Side-chain changes in a minibinder for a STAS/SEC14 domain protein

The target is a STAS/SEC14 domain-containing protein from Microscilla: METLFSDQFNDITYNKENGIHYHILKPTTAQMTEAEFKQMLLNWKQLMFSCNPQWILVDSLNFHFPISPTLQTWVVQNITMPVLAIGSVIKYFFVLPEEFISQLSISQFTDEANNVSQEGKIKYFSSKEAAEIWLKSND

The starting design is an 89-residue helical minibinder: MTLLEKAKEEYEEFIKDLPEAMRILFNMALKEAEELAEKGESQIKAAKVLILKTREAMAFFVGDPEALKKFSKFKEKVKKLIEEYKASQ

This is the structural model for those sequences.
Amino acid sequence: METLFSDQFNDITYNKENGIHYHILKPTTAQMTEAEFKQMLLNWKQLMFSCNPQWILVDSLNFHFPISPTLQTWVVQNITMPVLAIGSVIKYFFVLPEEFISQLSISQFTDEANNVSQEGKIKYFSSKEAAEIWLKSND
Amino acid sequence: MTLLEKAKEEYEEFIKDLPEAMRILFNMALKEAEELAEKGESQIKAAKVLILKTREAMAFFVGDPEALKKFSKFKEKVKKLIEEYKASQ
Repeated sequence: METLFSDQFNDITYNKENGIHYHILKPTTAQMTEAEFKQMLLNWKQLMFSCNPQWILVDSLNFHFPISPTLQTWVVQNITMPVLAIGSVIKYFFVLPEEFISQLSISQFTDEANNVSQEGKIKYFSSKEAAEIWLKSND
Repeated sequence: MTLLEKAKEEYEEFIKDLPEAMRILFNMALKEAEELAEKGESQIKAAKVLILKTREAMAFFVGDPEALKKFSKFKEKVKKLIEEYKASQ
């Protein structure tokens, strides 16, 4: 595990053995200003552009900064879309609380759609360990 | 009208009053579903991909209960459209 950046708000690491670039958000994010939040995400984006990542994991289980609607638009346009567009990225693993994952259930649509889900870039898990198991099982 | 054209009408209604950030990502999901149908994939598969890709985009908005409620309603409408389409085949 190599540390690319670490501060009070987040850790950005790379595990050479599984190829995952981790972005781990910390409980101290509850105390961020908007300027600190934007700078954190811009720094993460710049690191992702420099690394040619294949597997990106964002662990938001401890992320507590409240994002306003205007700030959400900024995030999508300046962070989310550019990072998703990085040509090397195969999958983006999003770690969320279990209750949020259950609200996004699509089980009634998953039969033949399982083959199509291989084409989607974003996958959800309730822990980073679950994402690691999934990757090991699916190469 | 095709299954995907009916789903698109419901999708446009679902997203029209949502914040711009959501509409940007949700319109990308719609384009991906339409491209599958244009490549010759089945109408049912394309409609399911629209649901799946929209769910992927929802990860960025899980703190928005109105968007989640509207997405849930949209999912039910597409399920009904798929059932009607299968019955007509």

The binder's second helix lies against the target's helical stretch from Gln72 to Met81. Its third helix crosses target strand residues Phe94, Ile122 and Tyr124, while the following loop and fourth helix face the target's surface from Leu96 to Phe109. All structures and binding effects here are computed, not measured.

The first trial makes two binder mutations, Lys53Asn and Glu56Phe. Lys53 has no steady partner, while Glu56 rests on target Gly120 and Ile122 and hydrogen-bonds through its backbone to Tyr124. The variant is predicted to bind more loosely than the start and has no reliable pose. An aromatic ring may fit poorly at 56, though either mutation could be responsible.

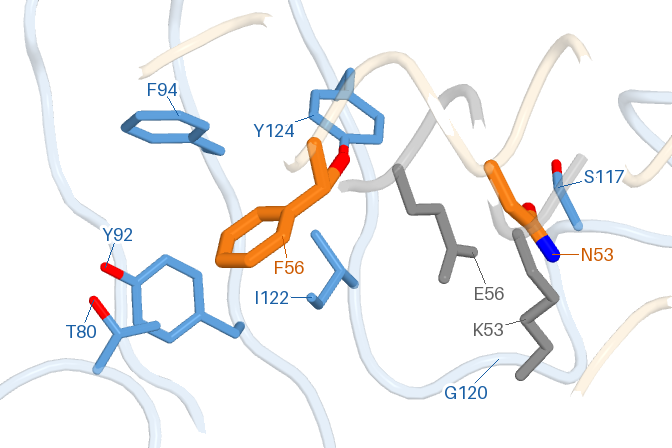
Glu56Phe and Lys53Asn, with old side chains in gray, new ones in orange and target residues, including Gly120, Ile122 and Tyr124, in blue. These views use one predicted model apiece and draw its polar contacts as dashes; the text goes by what most predictions agree on, which may be fewer bonds.

Lys79Glu reverses the charge of a binder residue lying against target Phe109. The prediction is a poorer binder, with uncertain placement. Lysine's long, positively tipped chain probably suits an aromatic face better than a carboxylate does.

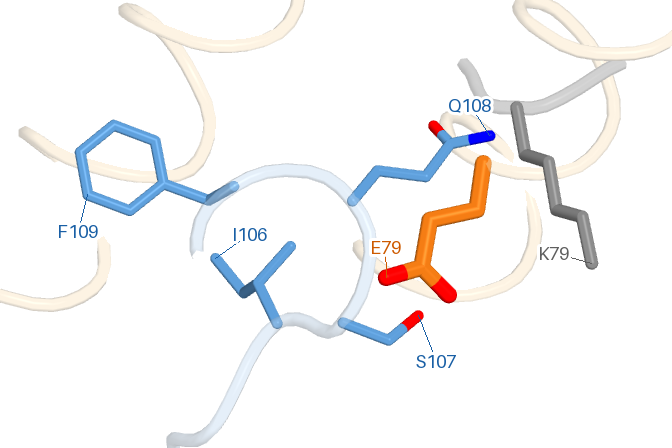
Lys79Glu near target Ile106 and Phe109.

Trial three combines Ala29Phe and Arg55Tyr. Ala29 makes no lasting contact, whereas Arg55 touches target Leu104 and Tyr124, with a backbone hydrogen bond to the latter. Computed affinity falls. No dependable pose emerges, but a rigid ring may be a poor substitute for flexible arginine.

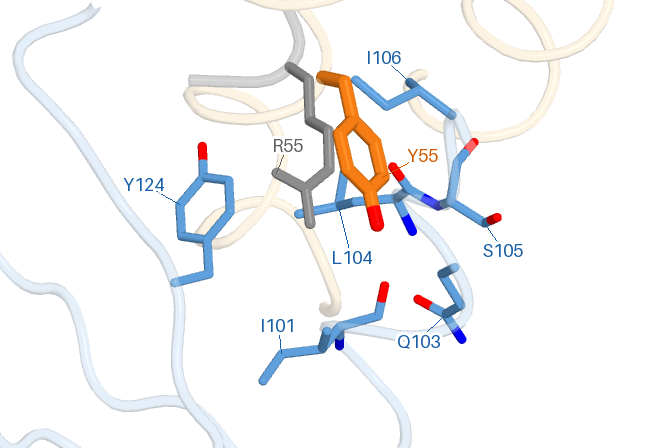
Arg55Tyr, laid onto the earlier pose, near target Leu104 and Tyr124.

Trial four pairs Leu36Met, at a position without steady target contact, with Glu56Tyr, beside target Gly120 and Ile122. Predicted binding suffers, and the new contacts are unresolved. Both aromatic replacements at 56 fare badly, which hints at limited room, though neither is tested alone.

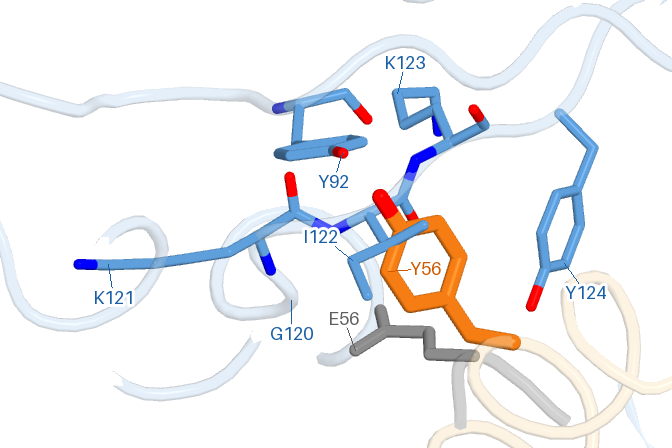
Glu56Tyr, overlaid on the earlier pose, beside target Gly120, Ile122 and Tyr124.

Next come Ala21Gln and Lys75Ile. Ala21 nestles against target Gln72, Thr73 and Val76, while Lys75 only grazes target residues 103 to 106 and Phe109. Binding is expected to be looser, with no clear placement. Glutamine might crowd the target helix, but its effect cannot be separated from isoleucine's.

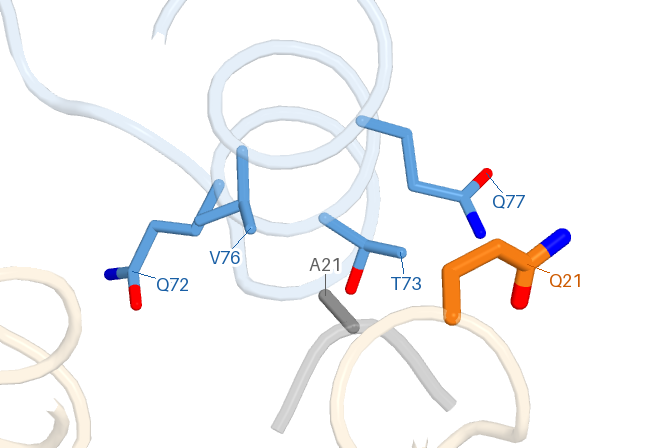
Ala21Gln beside target Gln72, Thr73 and Val76.

Arg55Val changes only the binder residue lying across target Leu104 and Tyr124. It is predicted to make a poorer binder, again without a trustworthy pose. Short, branched valine probably cannot cover the same surface, and it is less suited to a helix.

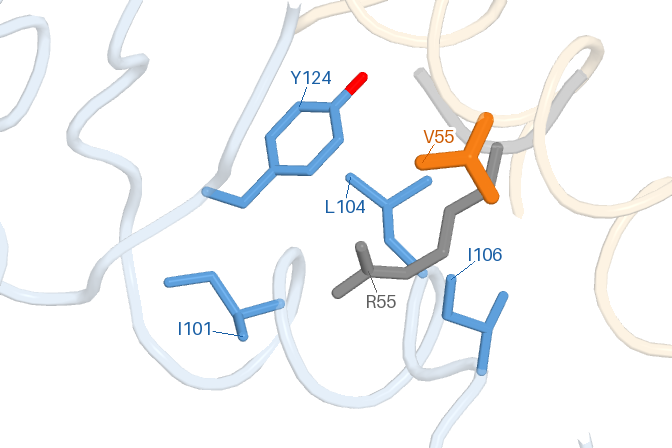
Arg55Val near target Leu104, Ile106 and Tyr124.

Trial seven, Leu68Phe, alters a fourth-helix residue touching target Gln103. Modelled affinity rises, and this variant replaces the start as the running best. Phe68 keeps that contact and adds target Leu96, Phe100 and Leu104, so covering this hydrophobic patch plausibly helps. The pose also shifts: binder Ala59 gains a backbone hydrogen bond to target Tyr124, while binder Phe60 trades target Phe94 for Val76.

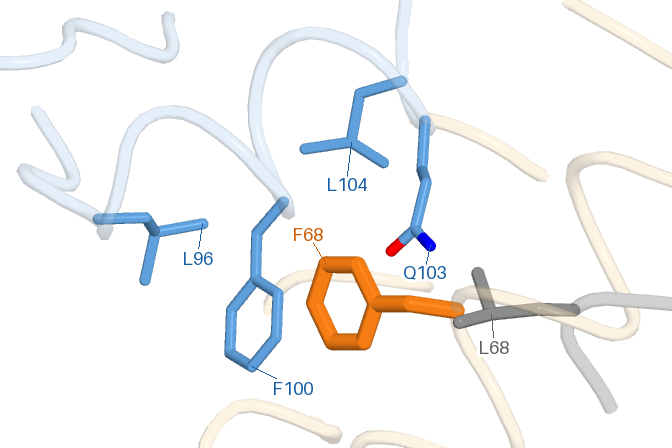
Leu68Phe among target Leu96, Phe100, Gln103 and Leu104.

With Phe68 carried forward, trial eight adds Ala21Trp and Val62Leu, at positions now touching target Thr73 and Leu96, respectively. Predicted binding suffers badly, and the binder cannot be placed reliably. Both side chains grow, so crowding at either site is a possible cause.

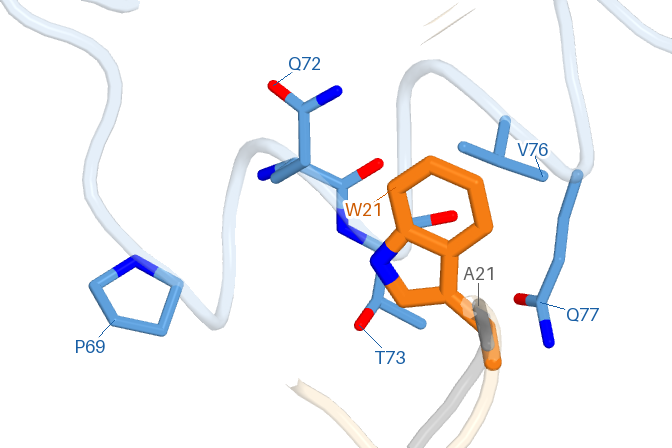
Ala21Trp, laid onto the earlier pose, near target Gln72, Thr73 and Val76.

Trial nine makes Lys75Leu and Ile82Tyr. Both original residues lean on target Phe109, and Lys75 now also hydrogen-bonds to the target backbone at Gln103 and Ser105. The variant is expected to bind more loosely than the running best. Its pose is uncertain, but leucine's side chain cannot make those bonds, and tyrosine may be too large at 82.

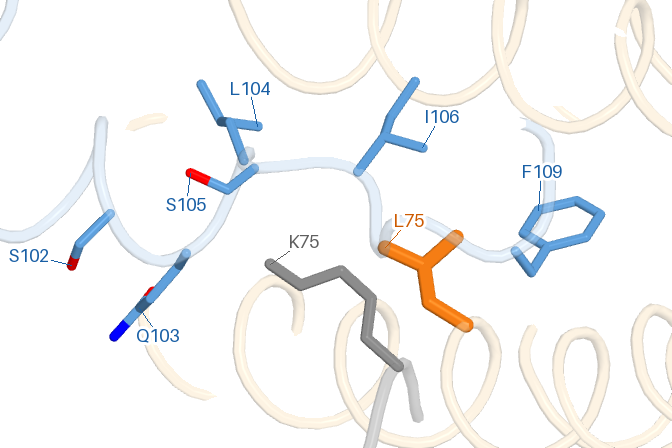
Lys75Leu near target Gln103, Ser105 and Phe109.

Trial ten combines Pro65Tyr and Phe68Val. Pro65 touches target Phe100, and Phe68 covers target Leu96, Phe100, Gln103 and Leu104. The prediction is a far better binder, and both mutations enter the running best. Tyr65 spreads over target Glu99, Phe100 and Gln103, while Val68 keeps all of Phe68's partners except Leu96. The pose shifts, bringing binder Glu20, Ala21 and Ile24 against target Thr73, Gln72 and Val76, respectively. A ring at 65 with a smaller neighbor at 68 may fit the patch better, though the credit belongs to the pair.

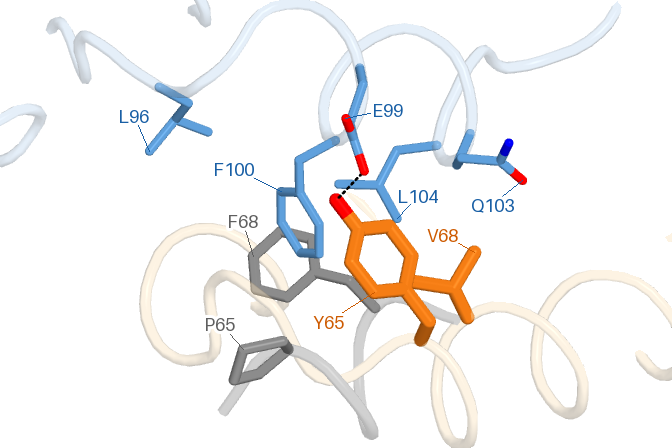
Pro65Tyr and Phe68Val with target Glu99, Phe100, Gln103 and Leu104.

Arg55Lys and Val68Ala follow. Arg55 spans target Leu104, Ile106 and Tyr124, and Val68 meets target Phe100, Gln103 and Leu104. Computed affinity drops. Of those partners, Lys55 retains only Tyr124, backbone hydrogen bond included, and Ala68 only Gln103. The smaller side chains probably leave hydrophobic surface uncovered.

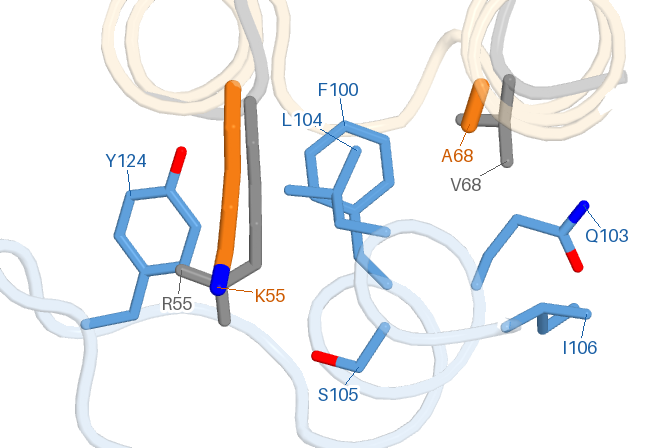
Arg55Lys and Val68Ala near target Phe100, Gln103, Leu104 and Tyr124.

Trial twelve puts Phe61Trp and Val62Ala into the binder's loop. Phe61 sits on target Gln72 and Val76, and Val62 on target Pro97 and Phe100. Predicted binding suffers greatly. Trp61 merely brushes Gln72, Ala62 has no steady partner, and a shift in pose undoes the second helix's recent gains. The loop appears to depend on closely matched shapes.

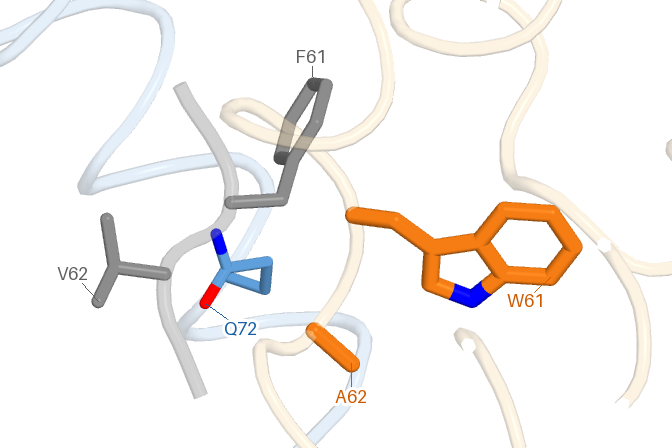
Phe61Trp and Val62Ala near target Gln72, with the old binder laid onto the new pose.

Val62Ile adds one carbon to the loop residue touching target Pro97 and Phe100. Binding is expected to be looser than in the running best. Ile62 keeps Pro97 but exchanges Phe100 for target Leu96, suggesting that valine fits this spot more exactly.

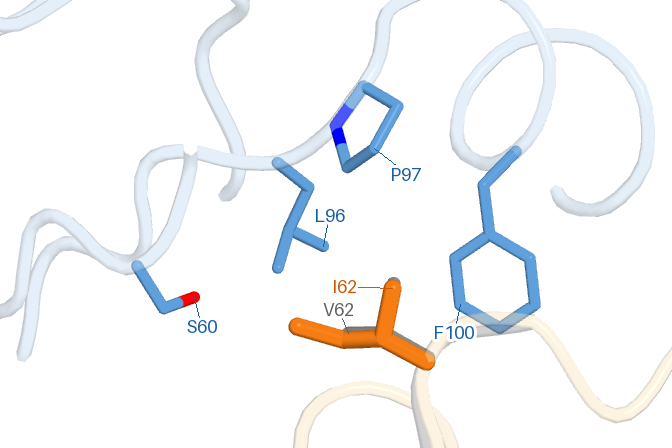
Val62Ile beside target Leu96, Pro97 and Phe100.

Ala59Pro changes a third-helix residue tucked against target Phe94 and Tyr124. The result is predicted to be a far poorer binder, with no credible pose. Proline lacks a backbone amide hydrogen and likely distorts the helix where it meets the target's strands.

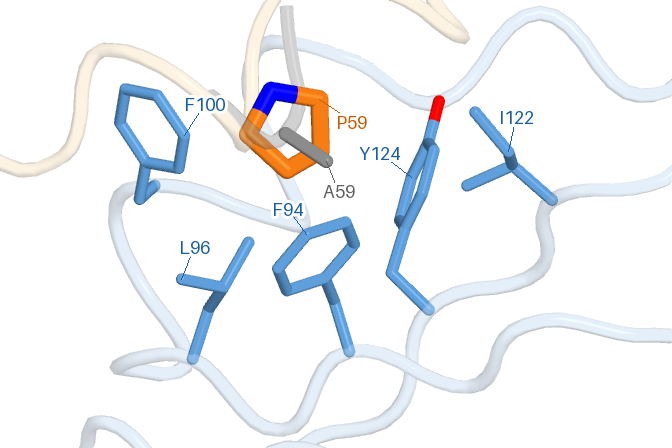
Ala59Pro near target Phe94, Ile122 and Tyr124.

Trial fifteen pairs Ile24Leu with Gly63Trp. Ile24 lies on target Val76 and Gln77, while Gly63, in the loop, scarcely reaches target Phe100. Modelled affinity falls sharply. Trp63 finds target Phe63 and Ile67, but Leu24 has no steady contact, and binder Glu20 and Ala21 lose theirs. The new packing apparently cannot offset the second helix's losses or possible strain in the loop.

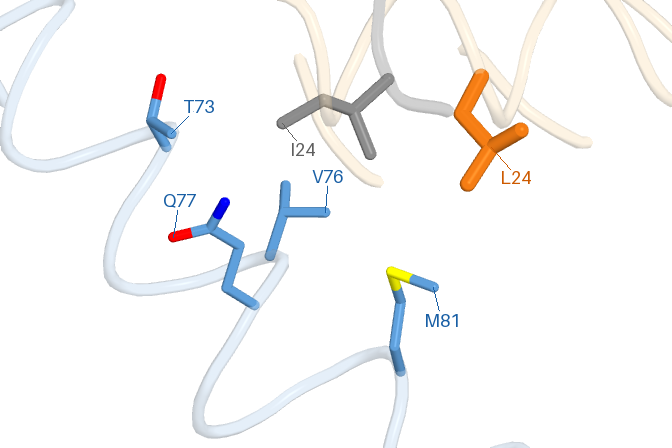
Ile24Leu near target Val76, Gln77 and Met81.

Gly63Val changes only that glycine at the edge of target Phe100. Predicted binding suffers severely. Val63 makes no lasting contact, binder Val62 and Tyr65 both lose Phe100, and Val62 also leaves target Pro97. Glycine may permit a loop shape that positions its neighbors, which would also fit the tryptophan result.

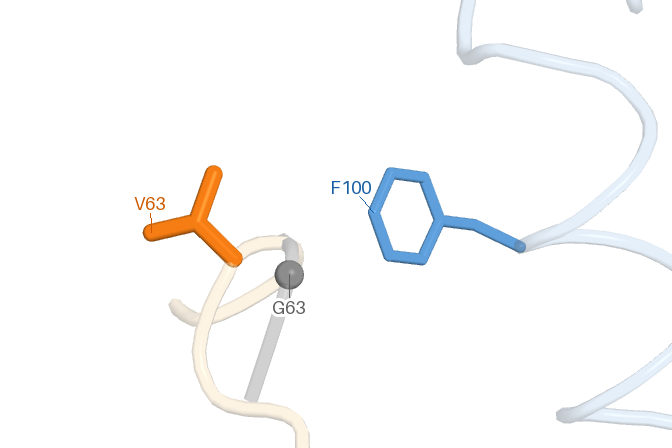
Gly63Val beside target Phe100.

The best design overall comes from trial ten. It differs from the start by Pro65Tyr and Leu68Val, is predicted to bind far better, and has a confidently modelled interface.

Its sequence is: MTLLEKAKEEYEEFIKDLPEAMRILFNMALKEAEELAEKGESQIKAAKVLILKTREAMAFFVGDYEAVKKFSKFKEKVKKLIEEYKASQ

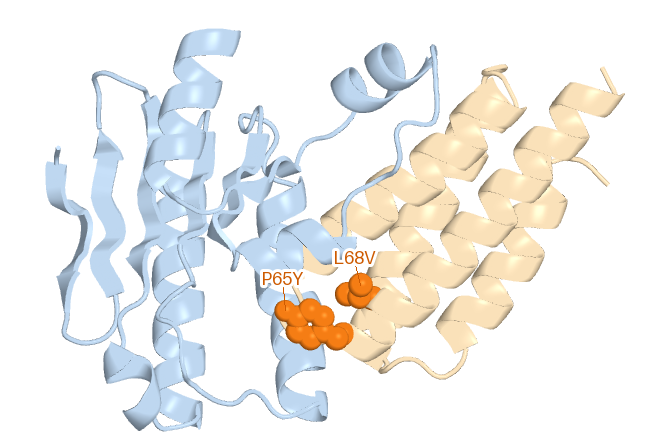
The final complex, with the target in pale blue, the binder in pale orange and the side chains that differ from the start as orange spheres.

The predictions favor a binder that covers target Phe100, Gln103 and Leu104, best achieved here by tyrosine at 65 together with valine at 68. Along the target's strands, they favor a long arginine at 55, glutamate at 56 and a small alanine at 59, beside the hydrophobic contacts of binder Phe60. The binder's loop does best with Phe61, Val62 and Gly63. At the flanks, binder Ala21 and Ile24 meet the target helix, binder Lys75 bonds to the target backbone, and binder Lys79 and Ile82 cover target Phe109.

Single mutations argue against valine at binder position 55 or 63, proline at 59, isoleucine at 62 and glutamate at 79. Paired mutations caution, less firmly, against extra bulk at 21, 56, 61 or 82 and against trimming 68 to alanine.